Scientist: The target is glycerophosphoryl diester phosphodiesterase, and the binder is a 67-residue minibinder.

Target sequence: MLDDVVPAPSHGAVGHIPLVIAHRGSSIAEPEHTLRAYVRAIEEGADALECDVRLTADSHLVCVHDRRVNRTSNGRGIVSTLELAELEGLDWGSWKKDHPGDVEVPDRDRNRLLTLRTLLATVLESERPIGLAIETKHPTRYAGLVERQLARVLAEFDLDGPRRPGQHWVRVMSFSQLAVQRMRQLCPDVPAVYLIEDSVPFRFRDGSLPKGVHTVGIDIEILRRYPQTVARQHRHGHEVYAWTVDETADIALCLELGVDAIISNRPRAVLDAVQVSG

Starting design: SNLEKLKDIFKKLVESDPDDDDEIDRLFDEFEEVFDKSGFESEEEEEAYAKVFREYEEFYREYERRR

Backbone model:
Amino acid sequence: MLDDVVPAPSHGAVGHIPLVIAHRGSSIAEPEHTLRAYVRAIEEGADALECDVRLTADSHLVCVHDRRVNRTSNGRGIVSTLELAELEGLDWGSWKKDHPGDVEVPDRDRNRLLTLRTLLATVLESERPIGLAIETKHPTRYAGLVERQLARVLAEFDLDGPRRPGQHWVRVMSFSQLAVQRMRQLCPDVPAVYLIEDSVPFRFRDGSLPKGVHTVGIDIEILRRYPQTVARQHRHGHEVYAWTVDETADIALCLELGVDAIISNRPRAVLDAVQVSG
Amino acid sequence: SNLEKLKDIFKKLVESDPDDDDEIDRLFDEFEEVFDKSGFESEEEEEAYAKVFREYEEFYREYERRR
């Protein structure tokens, strides 16, 4: 059983080794959400890749965090109002001017828009199992159509079924309770991750999660202030993903608390830290 | 409510001087900040926010086309 590279929920176990998940790829080194950033993360040895997906006006899922294209491209506009061809005409890499540690890989993958289909195809080419943590963004003009389209794409790639040992695997993530529950209905074999930032909603402070959800993604700020959160979730049989964990002290805290996954813009640094503590 | 705030900001956008780019950009940022922090627990609320956002996005697209 390898679909939980993160150790089984065996609370109190010493030597817990978290998964390392590359936030938008190896995104300190490469422009976020580009194929180059994700290929680098795979080469660095990340256990999984994290992406944010948004729906275009013509129903394609693209890897873009912001509602607007302005920060991460040379264009202006809102992703949901643009067709794929319009988005593909933009430069998605040149906004990131500092490229310390440039790897000598073909540069064609640095500046092009990345679709979820292209990311999935790339992952499936990997010889080792790679995880995908896919976040849907809400609110959105498309409401639940994002999740329905995500389910269709996952089915197209045969990634919506039960995880088998040695296979690539998927988690779907959202800050929206409705979205995680929708994904549980659409893809019952794909675990969902409920994301929490700022503060834990009152109804979930006892460690409970939305129905059918057994993994929480918790802002590192919350873990700094309330480290008992990890143990509380583990007592419910839940897994904890910490995000976004880039600083040495925060990595050390996550290892001390026994989180099940670390989502980081610096996956190599996290991998090095996990290797030393192990 | 955040839905009422969004409707108020959109009204200010519609009523703004179309040549006052700084004010319009500020209102875009304000709208999106409120929208991003909006929460809902029902499909009815989700659709209400989606409707307001569709109106905002059409305004945004038309304004950016002219700019």

How does it sit?

Colleague: The structures and binding effects here are computed predictions, so experiments might disagree. The binder's second and third helices face a surface made largely of loops and rich in arginine. Binder Asp29 and Glu32 form salt bridges with target Arg68, Glu46 with target Arg182, Glu57 with target Arg141, and Glu64 with target Arg76. Binder Phe35, Phe40, Phe53 and Tyr60 supply aromatic packing.

Scientist: What does the first trial, Glu57Gln in helix 3, do?

Colleague: It is predicted to destabilize the complex greatly, so the starting design stays. Glu57 lies against target Ile78 and Thr81, hydrogen-bonds to Ser80 and pairs with Arg141. With glutamine, the binder cannot be placed reliably. The two side chains are similar in shape, which suggests that the charge matters.

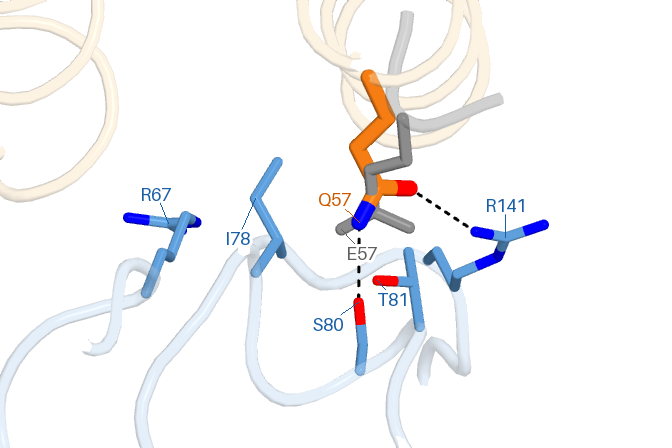
Glu57Gln is shown with the old side chain in gray, the new one in orange, and target residues including Ser80 and Arg141 in blue. The close-ups each come from a single predicted structure, whose polar contacts are dashed; the description keeps to bonds found in a majority of the models.

Scientist: And Phe53Met, in the same helix?

Colleague: That is predicted to stabilize the complex, and it becomes the current lead. Both side chains rest against target Arg67 and Arg141. Elsewhere, binder Phe40 now meets target His138, Tyr49 meets target Pro139, and Glu58 pairs with target Arg141. Flexible methionine may let the surfaces settle together.

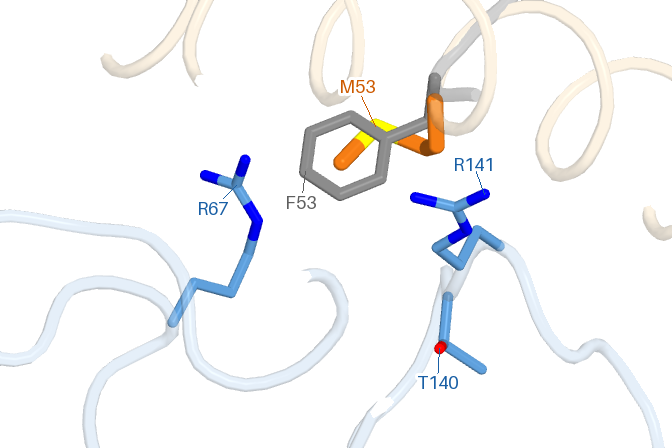
Phe53Met is shown with target Arg67, Thr140 and Arg141.

Scientist: What about Ser42Thr, in the loop before helix 3?

Colleague: Predicted stability is essentially unchanged, so it is not kept. Either residue only grazes target Leu178, and a new salt bridge from binder Arg61 to target Glu86 brings no evident benefit.

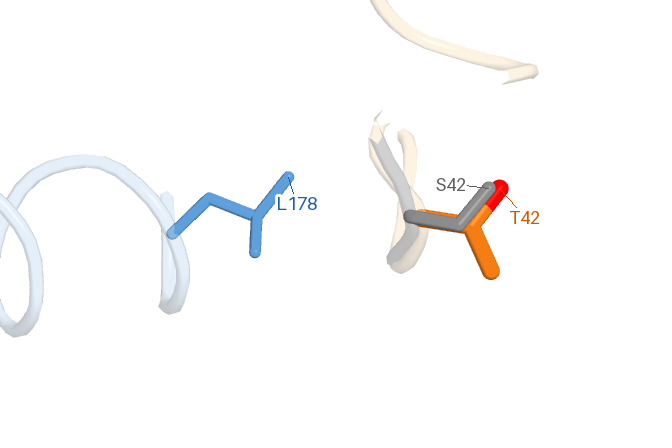
Ser42Thr appears beside target Leu178.

Scientist: Suppose Phe35Asp in helix 2 comes with Tyr60Asn in helix 3?

Colleague: A large destabilization is predicted. In the current lead, Phe35 covers target Arg67 and Pro139, while Tyr60 lies across target Arg68, Gly77 and Ile78. The variant has no dependable docking arrangement. Small polar groups probably cannot replace that packing, though neither mutation can be blamed alone.

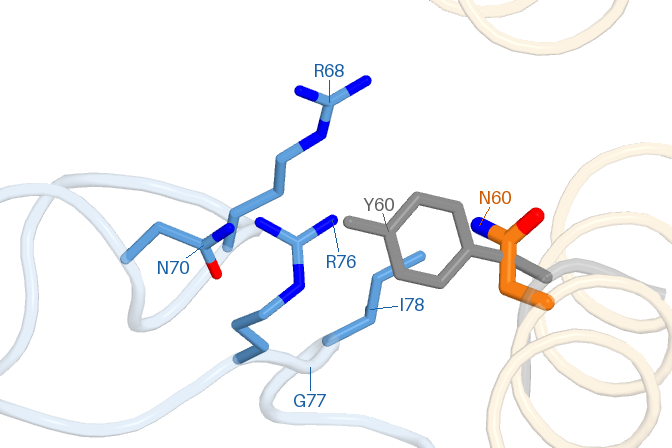
Tyr60Asn is overlaid on the earlier design's pose, near target Arg68, Gly77 and Ile78.

Scientist: How does Glu32Asn in helix 2 fare?

Colleague: It is predicted to destabilize the complex. Glutamate forms salt bridges with target Arg67 and Arg68, whereas asparagine offers only a hydrogen bond to that Arg67. A shorter, neutral side chain seems a poorer match for adjacent positive charges.

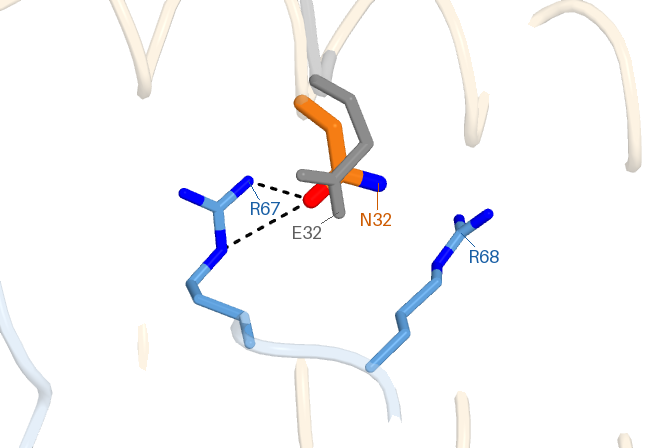
Glu32Asn is drawn with target Arg67 and Arg68.

Scientist: What happens with Tyr60Ser and Glu64Asp, both in helix 3?

Colleague: Together they are predicted to destabilize the complex severely. Serine hydrogen-bonds to target Arg68 but gives up the ring's packing. Aspartate preserves the salt bridge to target Arg76, while binder Glu58 loses its bridge to target Arg141. The missing ring is a plausible cause, but this trial does not isolate it.

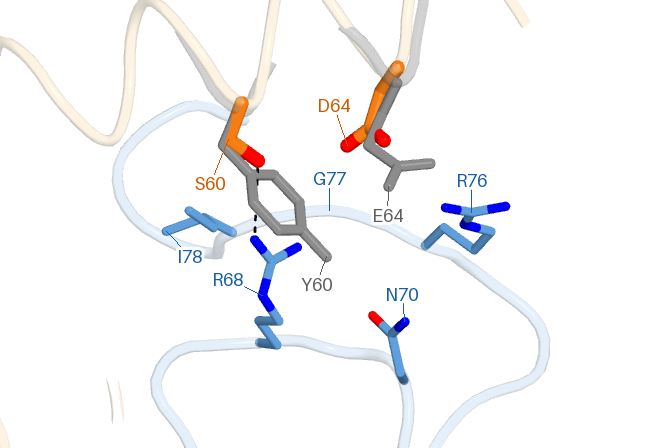
Tyr60Ser and Glu64Asp appear with target residues including Arg68, Arg76 and Ile78.

Scientist: And Phe35Val in helix 2, with Gly39Gln in the following loop?

Colleague: The pair is predicted to stabilize the complex, and both join Phe53Met in the current lead. Valine keeps contact with target Pro139 but lets go of target Arg67. Glutamine brushes target Phe175, where glycine had no consistent partner. Binder Glu32 now packs against target Arg67, and Met53 against target Thr140. A smaller hydrophobic residue may give its neighbors room, although either mutation could be responsible.

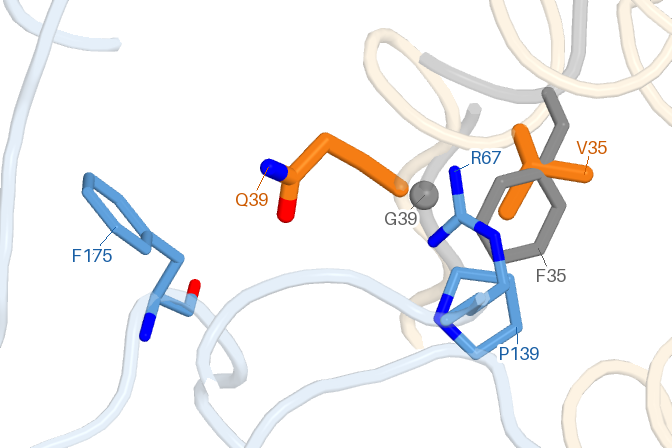
Phe35Val and Gly39Gln are shown with target Arg67, Pro139 and Phe175.

Scientist: What does Glu43Asn do, early in helix 3?

Colleague: It leaves predicted stability about level and is not carried forward. Glutamate skims target Leu178, and asparagine skims both that and Arg182, so the position looks peripheral. Binder Arg61 gains a hydrogen bond to the backbone of target Thr81, without apparent payoff.

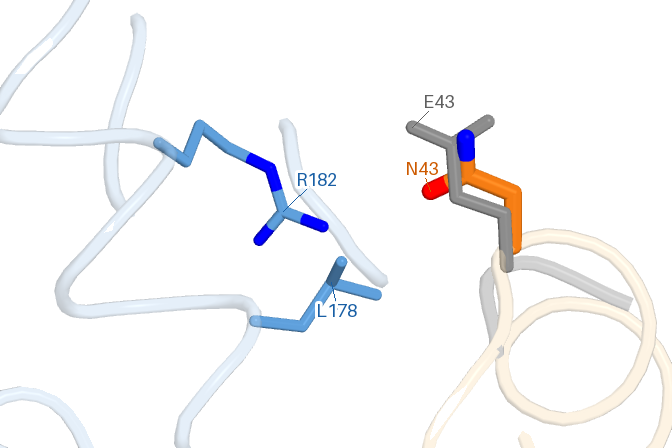
Glu43Asn is drawn beside target Leu178 and Arg182.

Scientist: And Arg67Gln, at the binder's own tail?

Colleague: No real change in stability is predicted, so arginine stays. The mutation removes a positive charge near target Arg76, and glutamine finds no lasting partner. Repulsion at a chain end may cost little.

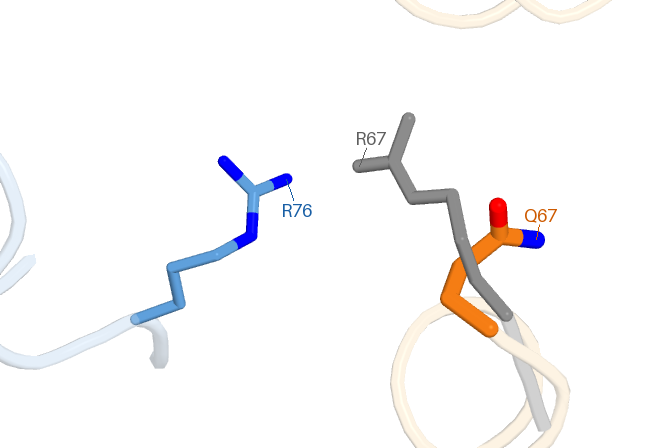
Binder Arg67Gln appears with target Arg76.

Scientist: How about Glu47Asp in helix 3?

Colleague: This mutation is predicted to destabilize the complex. The shorter acid loses a faint contact with target Ala143, and binder Glu32 stops packing against target Arg67. Those small changes do not clearly explain the result.

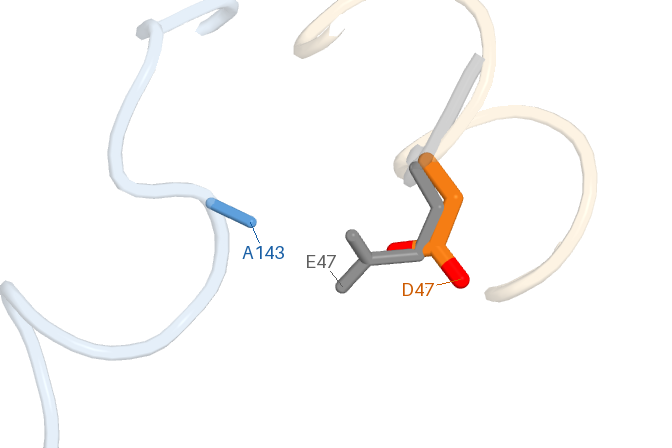
Glu47Asp is shown near target Ala143.

Scientist: What about Phe28Trp in helix 2 plus Glu46Arg in helix 3?

Colleague: The prediction is a much less stable complex. Phe28 only grazes target Arg68, but Glu46 sits against target Ala143 and Leu178 and pairs with Arg182. No trustworthy placement emerges for the variant. Reversing the charge could repel target Arg182, and the bulkier tryptophan may also contribute.

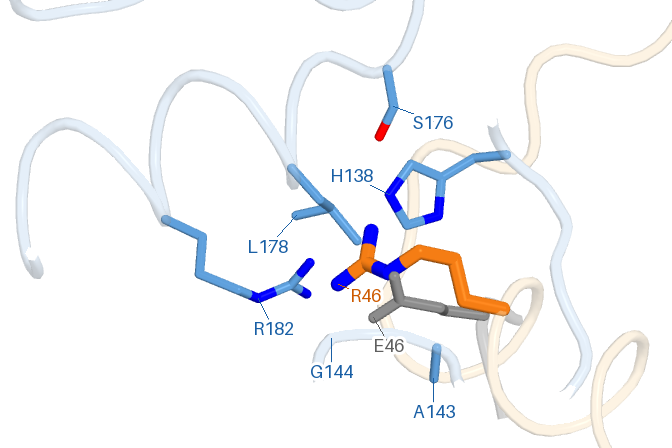
Glu46Arg is overlaid on the earlier design's pose, near target Ala143, Leu178 and Arg182.

Scientist: What comes of Glu41Lys, in the loop before helix 3?

Colleague: It is predicted to destabilize the complex strongly. Glutamate lightly touches target Leu178, while lysine holds no steady contact. The binder shifts, and its Ser38 and Tyr49 both leave target Pro139. Positive charge may be unwelcome near so many arginines, even at a position with little direct contact.

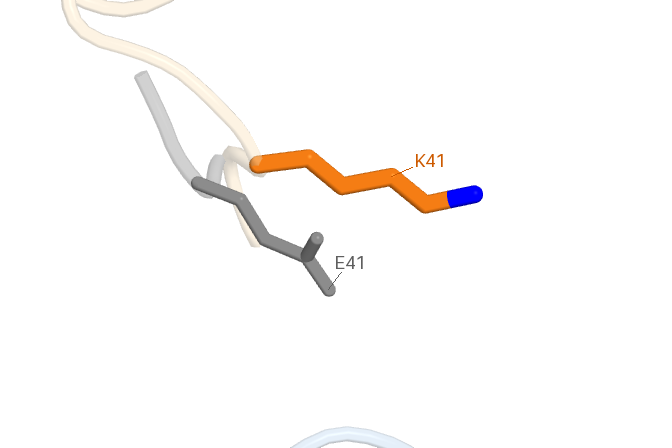
Glu41Lys is shown with the old binder laid onto the new pose, with no target residue close enough to draw.

Scientist: And Asp36Ile in helix 2 with Met53Arg in helix 3?

Colleague: A large loss of stability is predicted. Position 36 trades a glancing contact with target Glu197 for one with target Arg67. Met53 nestles among target Arg67, Thr140 and Arg141; arginine still meets the last but puts its charge beside the first. The binder moves, and its Glu32, Ser38 and Phe40 lose packing contacts. Repulsion is plausible, though the two mutations' effects cannot be separated.

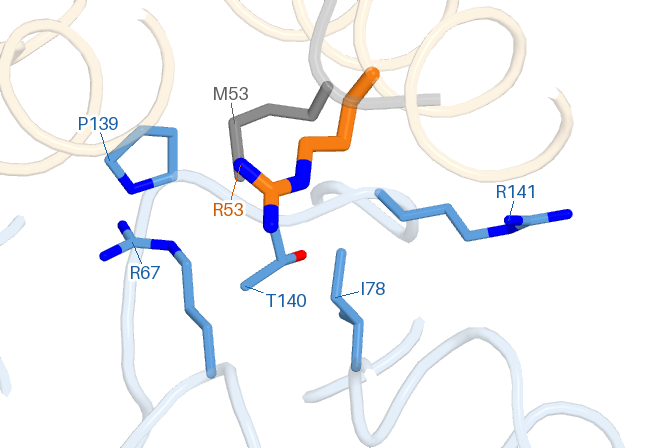
Met53Arg appears among target residues including Arg67, Thr140 and Arg141.

Scientist: What does Arg61Asn in helix 3 do?

Colleague: It is predicted to destabilize the complex. Arginine hardly reaches target Thr81, whereas asparagine packs against it and forms a hydrogen bond. The contacts therefore do not explain this outcome.

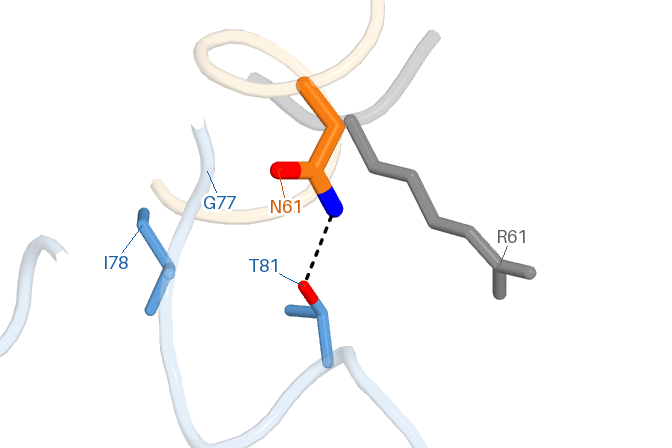
Arg61Asn is drawn with target Gly77, Ile78 and Thr81.

Scientist: How do Glu46Trp and Ala50Tyr fare together in that helix?

Colleague: They are predicted to destabilize the complex sharply. Tryptophan spreads over target His138, Ala143, Leu178 and Arg182 but forfeits glutamate's salt bridge. Tyrosine keeps alanine's contact with target Arg141, hydrogen-bonds to its backbone and reaches target Tyr142. Other contacts form, including a bridge from binder Glu43 to target Arg182, yet binder Ser38, Phe40 and Met53 each lose packing. The added bulk may disturb the existing fit.

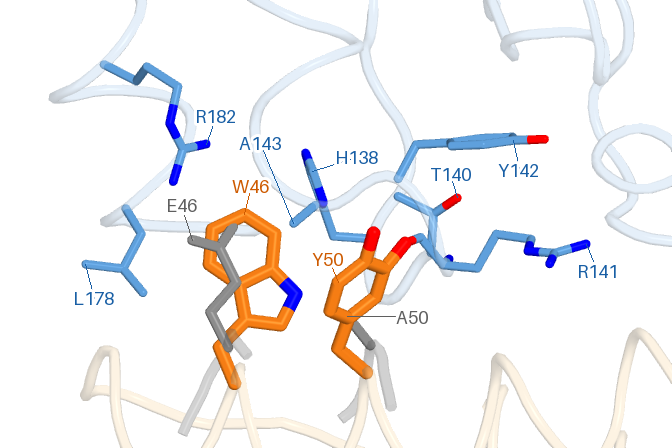
Glu46Trp and Ala50Tyr are shown with target residues including Arg141, Tyr142 and Arg182.

Scientist: And Tyr56Trp, also in helix 3?

Colleague: Strong destabilization of the complex is predicted. Tyrosine brushes target Ile78, while tryptophan instead brushes target Thr140 and Arg141. Such light contacts leave the size of the effect unexplained.

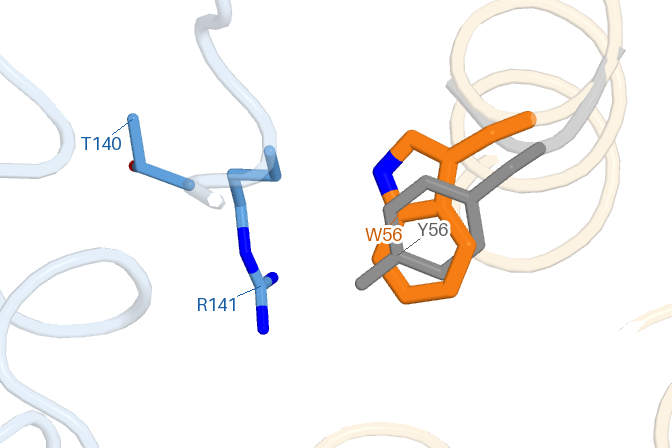
Tyr56Trp appears near target Thr140 and Arg141, with the old binder laid onto the new pose.

Scientist: Which design is best overall?

Colleague: The one carrying Phe35Val, Gly39Gln and Phe53Met, which is predicted to form a far more stable complex than the starting design.

Final design: SNLEKLKDIFKKLVESDPDDDDEIDRLFDEFEEVVDKSQFESEEEEEAYAKVMREYEEFYREYERRR

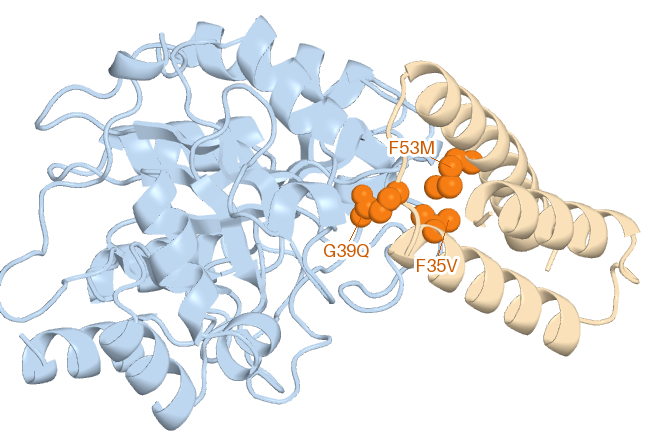
The whole final complex shows the target in pale blue and the binder in pale orange, with Phe35Val, Gly39Gln and Phe53Met as orange spheres.

Scientist: So what does this target want from a binder?

Colleague: The predictions favor acids facing its arginines. The clearest cases are binder Glu57 against target Arg141 and binder Glu32 against target Arg67 and Arg68. Binder Asp29, Glu46 and Glu64 add further salt bridges.

Between these, they favor uncharged packing: methionine at binder position 53, Tyr60 over target Gly77 and Ile78, and Val35, Phe40 and Tyr49 around target Pro139. Valine's support comes only in company with Gln39.

They disfavor neutralizing binder position 32 or 57, lysine at 41, aspartate at 47, tryptophan at 56 and asparagine at 61. Paired mutations also caution, less directly, against arginine at 46 or 53, large rings at 46 and 50, and small polar residues at 60. Extra contacts alone do not ensure better predicted binding.